Substitutions in a minibinder against a bacterial thioredoxin

The target was a bacterial thioredoxin, a small redox protein that reduces disulfides in other proteins. The site covered its Trp-Cys-Gly-Pro-Cys motif and the neighboring loops, and the binder was an 87-residue miniprotein.

Target sequence: MKKRIIILFLFFPFLFGCTSEQAEAKKNVVIELTDATFNQEVLNAEGLVVVDFWAEWCGPCRIIKPYMHELAQKYEGKVKVTSMNVDNYVQVARQFNIRTIPSVFFIKDGKVLQKVIGAQPKEEFEKLFTKYM

Starting binder: DRYYFPVRIRSRGRPERFYARSSPDEFLRFLRRNRRRLLRRYSRRIRRDLEEFFESFEEYGPNVAFRFDDDDFSLEDLFEDDDFFNQ

The two are predicted to dock like this:
């Protein structure tokens, strides 16, 4: 009769797995707008508000989305960064005549100062953040 | 690799995407070559949307996506008989 050998593996990967799994999650400071909240969060807000008009099917929108999150964190308290899905909320998109996306609007004290159409390097958006804040 | 033109057609609630095997420059040459013929096939309302699409893509290239207003429009109808898909 062959003897059965029981191999006990000590599970040390659990300790390393726990420590390496907890990468710091970045705080989401980008405000997601609706047609109901746009006036309060954008037009009636004091200071610089940046509005990123986007849609789920928009590849170039996905390129700049991490830029907006990074800039929102860097300039928290100085620049209000917002986003608006133009498929879910059509009234503001019609009001602003949004046909080409991404469209990024720089609005200060309820006035449109500048519009950026299409994906751009993060540095180009940051220049406008510092220009208008 | 493959170039996408993400276009939203609202009547069906989901985006239509075109897969082109050509470069962006080849697609722009196709649009310029065929602009007048493509515009003649459609109503004045759809024609305005197509003109804005052509201008938007020509100015910004792959850095944009475009949203059509007309819910009855299909981009497959736009390219059904064109050399771009039948080469």
């Amino acid at each position: 009769m062959k003897k059965r050998i029981i191999i006990l593996f000590l599970f040390f990967p659990f300790l390393f797995g726990c420590t390496s799994e907890q990468a710091e999650a970045k705080k989401n400071v980008v405000i997601e707008l609706t047609d109901a909240t746009f006036n309060q969060e954008v037009l009636n807000a004091e200071g610089l508000v940046v509005v990123d008009f986007w849609a789920e099917w928009c590849g170039p929108c996905r390129i700049i989305k991490p830029y907006m999150h990074e800039l929102a964190q860097k300039y928290e308290g100085k620049v209000k960064v917002t986003s608006m899905n133009v498929d879910n909320y059509v009234q503001v998109a019609r009001q602003f005549n949004i046909r080409t996306i991404p469209s990024v609007f720089f609005i200060k004290d309820g006035k449109v100062l500048q519009k950026v159409i299409g994906a751009q390097p993060k540095e180009e958006f940051e220049k406008l953040f510092t220009k208008y804040m | 690799d493959r170039y996408y033109f993400p276009v939203r057609i609202r009547s069906r609630g989901r985006p239509e995407r075109f897969y082109a095997r050509s470069s962006p420059d080849e697609f722009l040459r196709f649009l310029r070559r065929n602009r007048r013929r493509l515009l003649r096939r459609y109503s004045r309302r759809i024609r305005r949307d197509l003109e804005e699409f052509f201008e938007s893509f020509e100015e910004y290239g792959p850095n944009v996506a475009f949203r059509f207003d007309d819910d009855d429009f299909s981009l497959e109808d736009l390219f059904e008989d064109d050399d771009f898909f039948n080469q």

Every structure and binding outcome here was computed, and none was measured.

In the starting model, a binder loop from Asn63 to Arg67 lay along the site and made backbone hydrogen bonds to target Ala119, Ile101 and Arg99. The binder's first strand approached target Trp57 and Asp87, while its second helix met Arg99, Thr100 and Ile117. Each mutant was made from the best design so far, the incumbent, and compared with it.

1. As a result of Ala65Arg, predicted affinity fell. Binder Ala65 had packed against target Trp57 and Cys58 while its backbone hydrogen-bonded to Ile101. With arginine, the binder could not be placed reliably. A long, charged side chain probably did not fit where a methyl group had sat so close to the target.

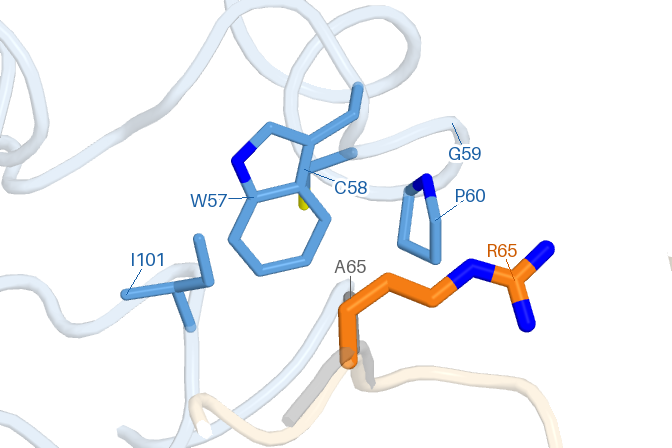
Ala65Arg near target Trp57, Cys58 and Ile101, with the old side chain in gray, the new one in orange and target residues in blue. In every panel, a dashed line is a polar contact in that particular model; the discussion ignores those that don't recur across predictions.

2. Arg10Asn was predicted to be neutral for binding. Neither residue at this first-strand position held a steady contact with the target. Elsewhere, binder Pro6 gained packing on target Pro60, and binder Arg67 lost its hydrogen bond to the backbone of target Val86. The incumbent stayed.

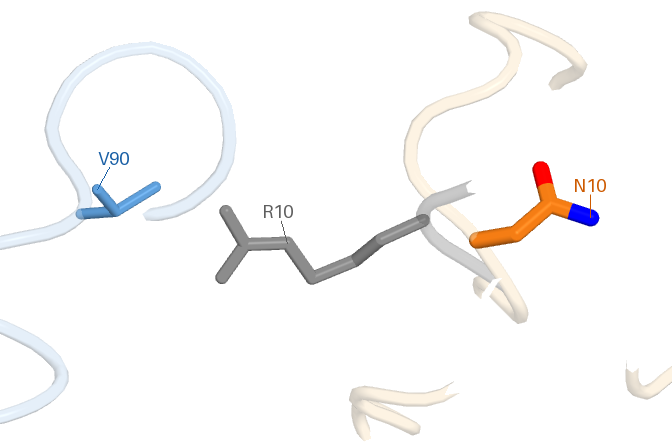
Arg10Asn, shown with target Val90.

3. The modelled effect of Asp69Ser, judged against the incumbent, was neutral. Binder Asp69 had formed a salt bridge with target Arg99, which serine only grazed. That bridge seemed dispensable, perhaps because binder Asp49 and Glu52 also paired with the same arginine. The substitution was not kept.

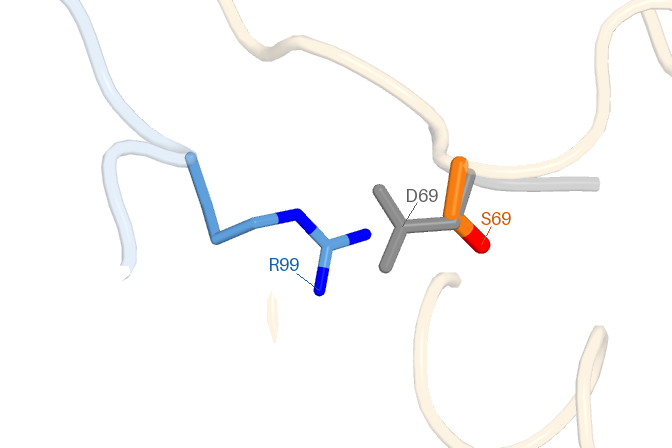
Asp69Ser beside target Arg99.

4. The Phe66Arg + Asp69Glu mutant had lower predicted affinity than the incumbent. Both original loop residues had engaged target Arg99, Phe66 by packing and Asp69 by charge, and the mutant had no dependable bound pose. Putting an arginine beside Arg99 could have caused repulsion, but the two substitutions were not separated.

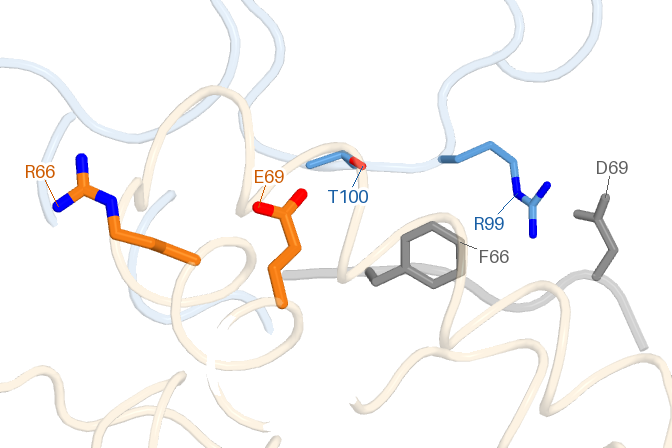
Phe66Arg + Asp69Glu, laid onto the earlier design's pose, with target Arg99 and Thr100.

5. The model suggested that Arg10Lys + Arg67Leu left affinity higher than before. Lys10 packed on target Trp57 and Asp87 and formed a salt bridge with the latter, where Arg10 had made no steady contact. Leu67 gave up arginine's hydrogen bond to Val86 but kept the backbone bonds to Arg99, and extended its packing from Trp57, Val86 and Arg99 to Ile98 and Ile101. That largely nonpolar patch plausibly suited leucine, though either substitution could have driven the gain. As the pose shifted, binder Val64 reached target Ile117, and binder Phe66 reached target Thr100, which lost its hydrogen bond with binder Ser56. This mutant became the incumbent.

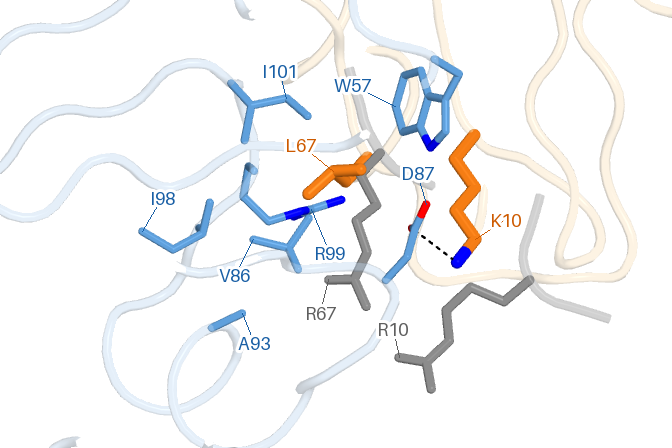
Arg10Lys + Arg67Leu among target Trp57, Val86, Asp87, Ile98, Arg99 and Ile101.

6. Following Val64Ala, predicted binding was reduced. The binder's valine had packed against target Thr100 and Ile117, and the alanine mutant did not settle into a clear pose. In this background, the valine's branched side chain may have helped seat the loop.

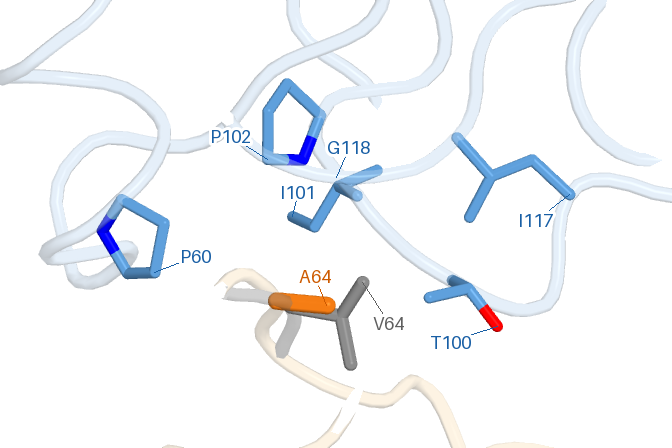
Val64Ala with target residues including Thr100, Pro102 and Ile117.

7. With Ser56Ile + Tyr60Asn, a large amount of predicted affinity was lost. In the binder's second helix, Ser56 had only brushed target Thr100, while Tyr60 had packed on Ile117. The mutant's placement was uncertain. Losing the aromatic ring was a plausible cause, although crowding by the new isoleucine could also have contributed.

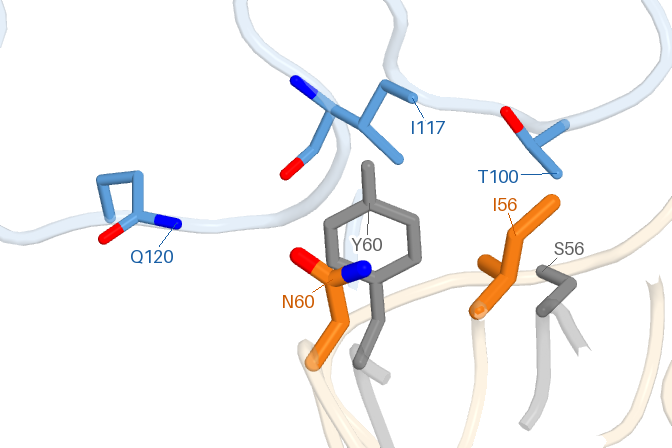
Ser56Ile + Tyr60Asn near target Thr100, Ile117 and Gln120.

8. Glu52Asp + Ala65His came out as unfavorable for binding in the model. No trustworthy pose remained to show what became of the salt bridge from binder Glu52 to target Arg99, or of Ala65's contacts with Trp57, Cys58 and Ile101. Histidine may have been too bulky, as arginine seemed to be in mutant 1, and the shorter acid may have reached Arg99 less easily.

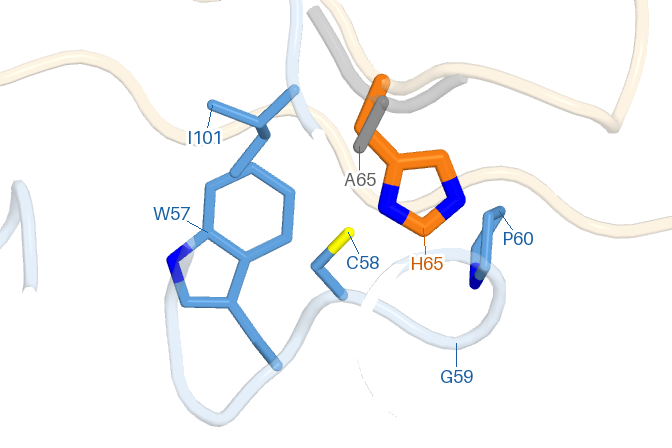
Ala65His, one of this mutant's substitutions, near target Trp57, Cys58 and Ile101.

9. The effect of Asn63Tyr on predicted binding was a reduction. Tyrosine kept both the backbone hydrogen bond and the packing that asparagine had made with target Ala119. The pose shifted, adding contacts from binder Pro6, Arg8 and Glu52 to target Trp57, Asp87 and Arg99, respectively. These contacts did not explain the loss.

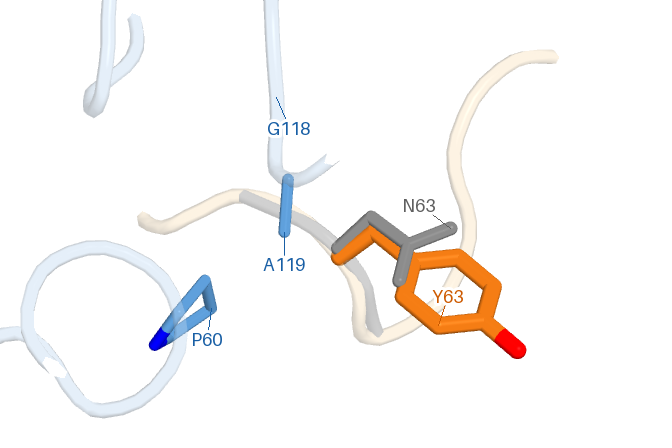
Asn63Tyr with target Pro60, Gly118 and Ala119.

10. For the Ser56Trp + Ala65Lys mutant, computed affinity dropped far below the incumbent's. Both substitutions put large side chains where small ones had faced the target, Ser56 beside Thr100 and Ala65 against Trp57 and Cys58. The model found no convincing arrangement. The result fitted a shortage of room at binder position 65, but the tryptophan's share was unknown.

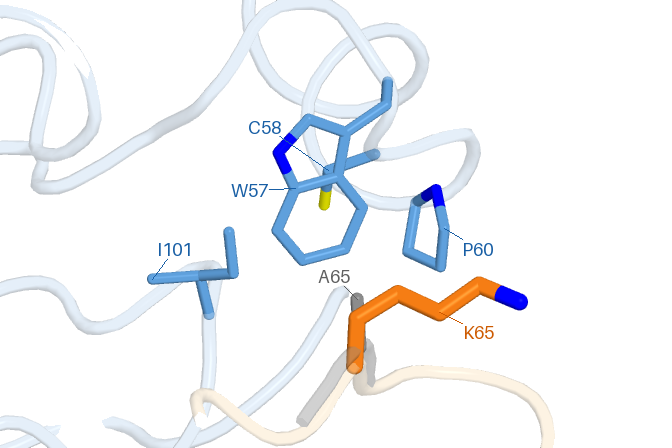
Ala65Lys, one of this mutant's substitutions, near target Trp57, Cys58, Pro60 and Ile101.

11. The model suggested that Leu67Asn left affinity lower than before. Asparagine retained the backbone bonds to target Arg99, but of leucine's packing partners only Trp57 remained. The pose moved, restoring the hydrogen bond from binder Ser56 to target Thr100 and parting binder Val64 from target Ile117. This single substitution suggested that the side chain's nonpolar packing mattered in addition to the backbone pairing.

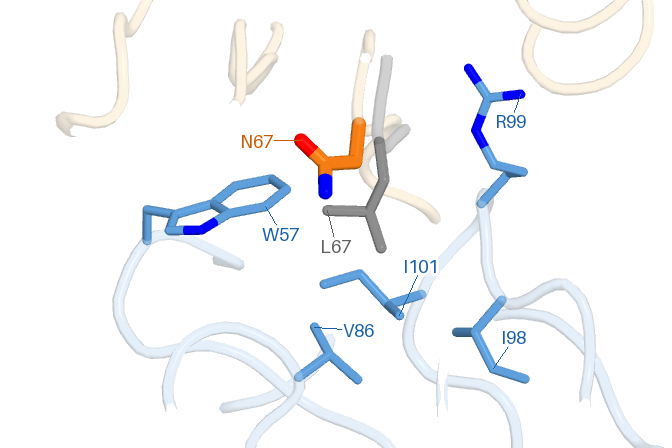
Leu67Asn among target Trp57, Val86, Ile98, Arg99 and Ile101.

12. Following Tyr60Leu, predicted binding was sharply reduced. Binder Tyr60 had rested on target Ile117, and with leucine the complex was no longer well defined. Since leucine is also hydrophobic, the tyrosine probably supplied something more specific, such as its reach, flat ring or hydroxyl.

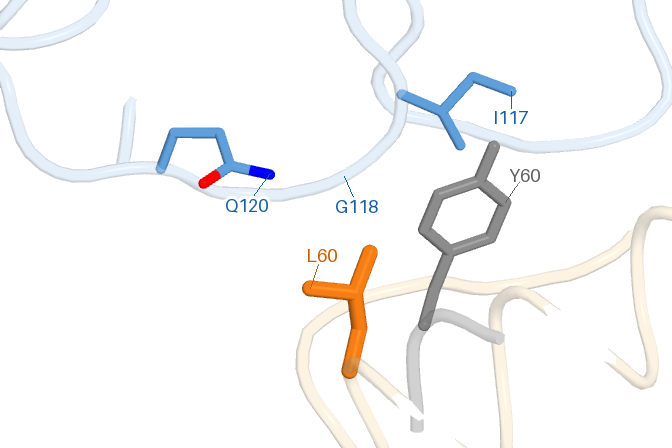
Tyr60Leu beside target Ile117, Gly118 and Gln120.

13. As a result of Tyr60Gly, much of the predicted affinity was lost. Glycine removed the side chain that had packed on target Ile117, and no reliable pose emerged. It might also have loosened the binder's helix, but the similar result with helix-friendly leucine pointed to the tyrosine itself.

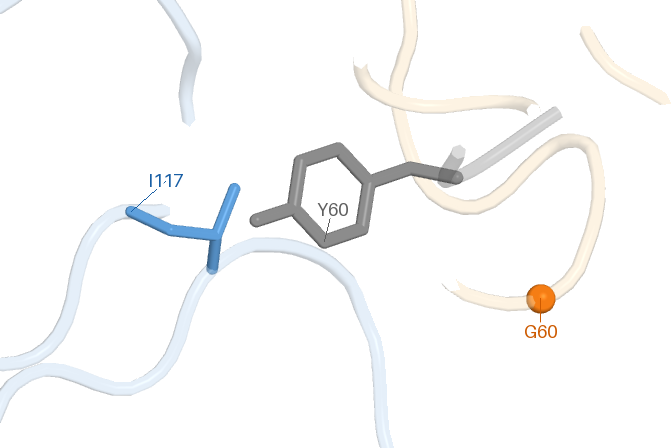
Tyr60Gly, laid onto the earlier design's pose, with target Ile117.

14. Asn63Met was predicted to be strongly unfavorable for binding. Binder Asn63 had packed on target Ala119 and bonded to its backbone, whereas the methionine mutant could not be docked with confidence. Together with the tyrosine result, this suggested that larger, less polar residues suited this loop position poorly, possibly by altering the loop's shape.

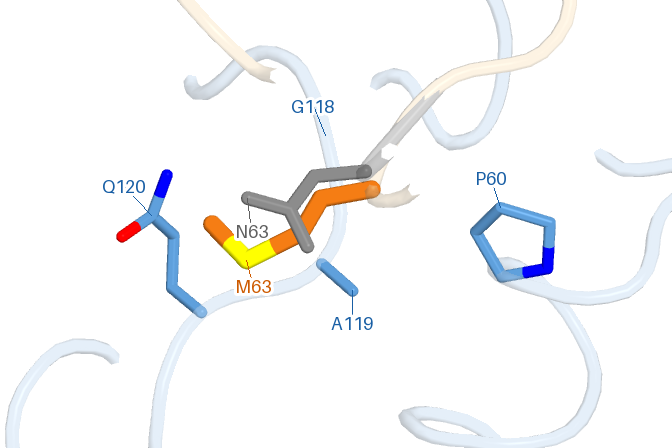
Asn63Met near target Pro60, Gly118, Ala119 and Gln120.

15. The computed effect of Arg8Gln on binding was an improvement. Binder Arg8 had packed on target Trp57, while glutamine hydrogen-bonded to the backbone of Gly59. The pose shifted, at the cost of packing between binder Ala65 and target Cys58 and between binder Leu67 and target Val86. A neutral amide able to reach that backbone apparently outweighed these losses, and the mutant became the incumbent.

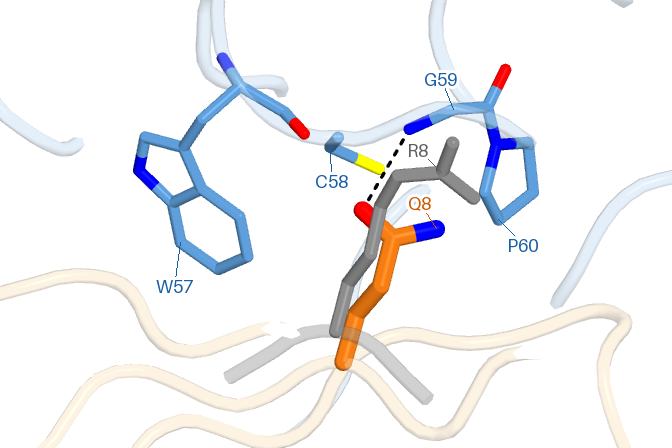
Arg8Gln beside target Trp57, Cys58, Gly59 and Pro60.

16. The Leu28Arg mutant had higher predicted affinity than the incumbent and replaced it. Position 28 lay in the binder's first helix, and neither residue made steady contact with the target. The contacts offered no explanation, and an indirect effect through the binder's fold or charge was only a possibility.

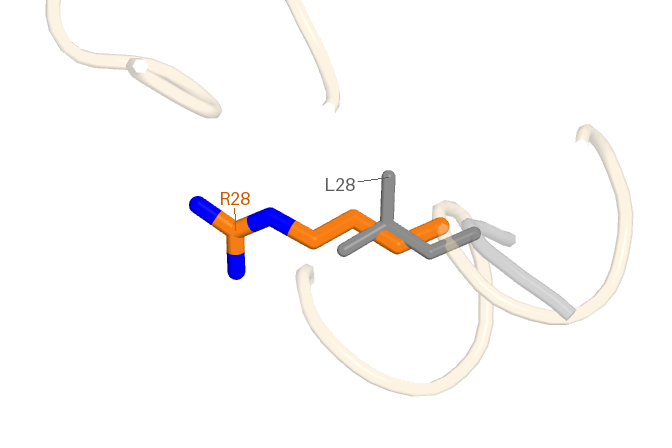
Leu28Arg, with no target residue close enough to be drawn.

17. The model suggested that Asn63Asp left affinity about where it was. Aspartate preserved the backbone bond and packing with target Ala119, though not the packing on Gly118 that asparagine made in this incumbent. Being small and polar like asparagine, it probably preserved the loop's shape better than tyrosine or methionine had. The incumbent stayed.

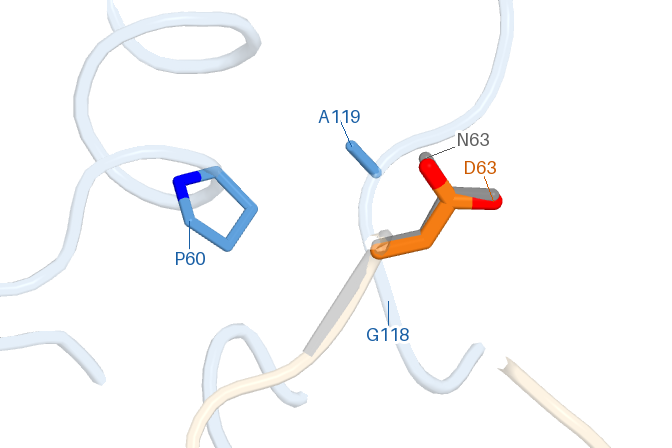
Asn63Asp with target Pro60, Gly118 and Ala119.

18. Following Asn63Asp + Val64Ala, predicted binding was essentially unaltered. Asp63 again held target Ala119, while Ala64 lost valine's packing on Thr100 and Ile117 and only skimmed the nearby surface. Binder Ser56 gained a hydrogen bond to target Thr100, and binder Phe66 lost its packing there. Val64Ala had lowered predicted binding in mutant 6, so its cost apparently depended on context, whether Asp63 or the intervening Arg8Gln and Leu28Arg. The pair was not kept.

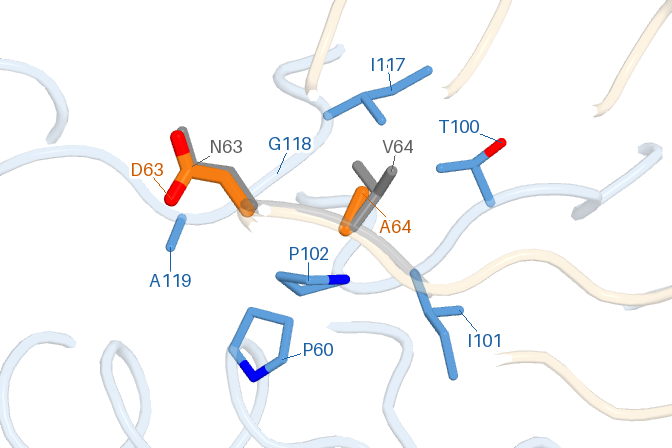
Asn63Asp + Val64Ala with target residues including Thr100, Ile117, Gly118 and Ala119.

19. As a result of Gln8Ser, predicted affinity fell. Binder Gln8 had hydrogen-bonded to the backbone of target Gly59, but serine made only a glancing contact with Trp57. It was probably too short to span the gap, which supported the idea that glutamine contributed a useful bond beyond simply removing arginine.

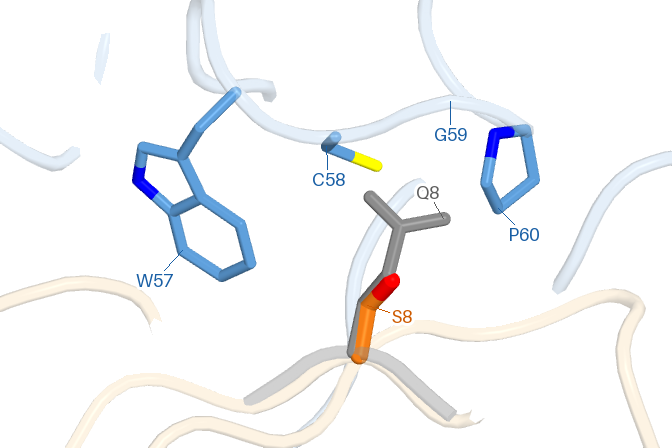
Gln8Ser near target Trp57, Cys58, Gly59 and Pro60.

The best design overall was mutant 16, carrying Arg8Gln + Arg10Lys + Leu28Arg + Arg67Leu. It was predicted to bind far better than the starting design, with a confidently modelled interface.

Final binder: DRYYFPVQIKSRGRPERFYARSSPDEFRRFLRRNRRRLLRRYSRRIRRDLEEFFESFEEYGPNVAFLFDDDDFSLEDLFEDDDFFNQ

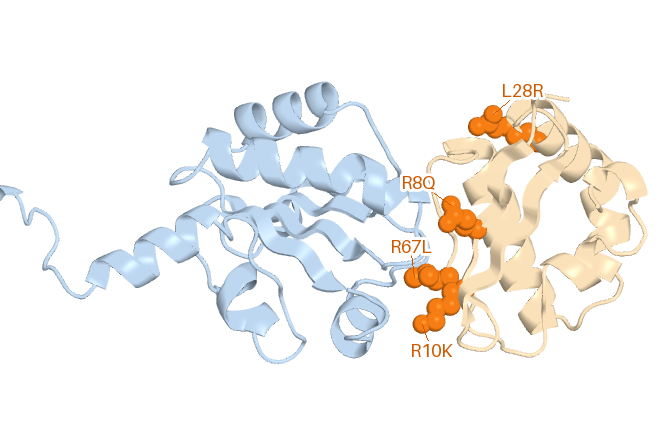
The whole final complex, with the target in pale blue, the binder in pale orange and side chains that differ from the start as orange spheres.

For this target, the predictions favored a binder loop that paired its backbone with target Ala119, Ile101 and Arg99 through positions 63, 65 and 67. Along that loop, they favored a small polar residue at 63 (asparagine or aspartate), alanine at 65 against target Trp57, and leucine at 67 against Trp57, Ile98 and Ile101. Valine at 64 was the safer choice, although alanine was tolerated in one context. In the second helix, every mutant that lost Tyr60, which packed on target Ile117, fared far worse.

Around this core, the favored design had Gln8 reaching the backbone of target Gly59 and Lys10 pairing with target Asp87, though the lysine was never tested alone. Binder Asp49, Glu52 and Phe66 engaged target Arg99, while the acid at 69 appeared optional. Binder Pro15 and Arg17 also contacted target Trp57, with Arg17 close to the like charge of target Arg62, but neither was varied. Arg28 helped for reasons that remained unclear.

The predictions argued against bulk at binder position 65, large and less polar residues at 63, short polar residues such as asparagine at 67 or serine at 8, and giving up the tyrosine at 60.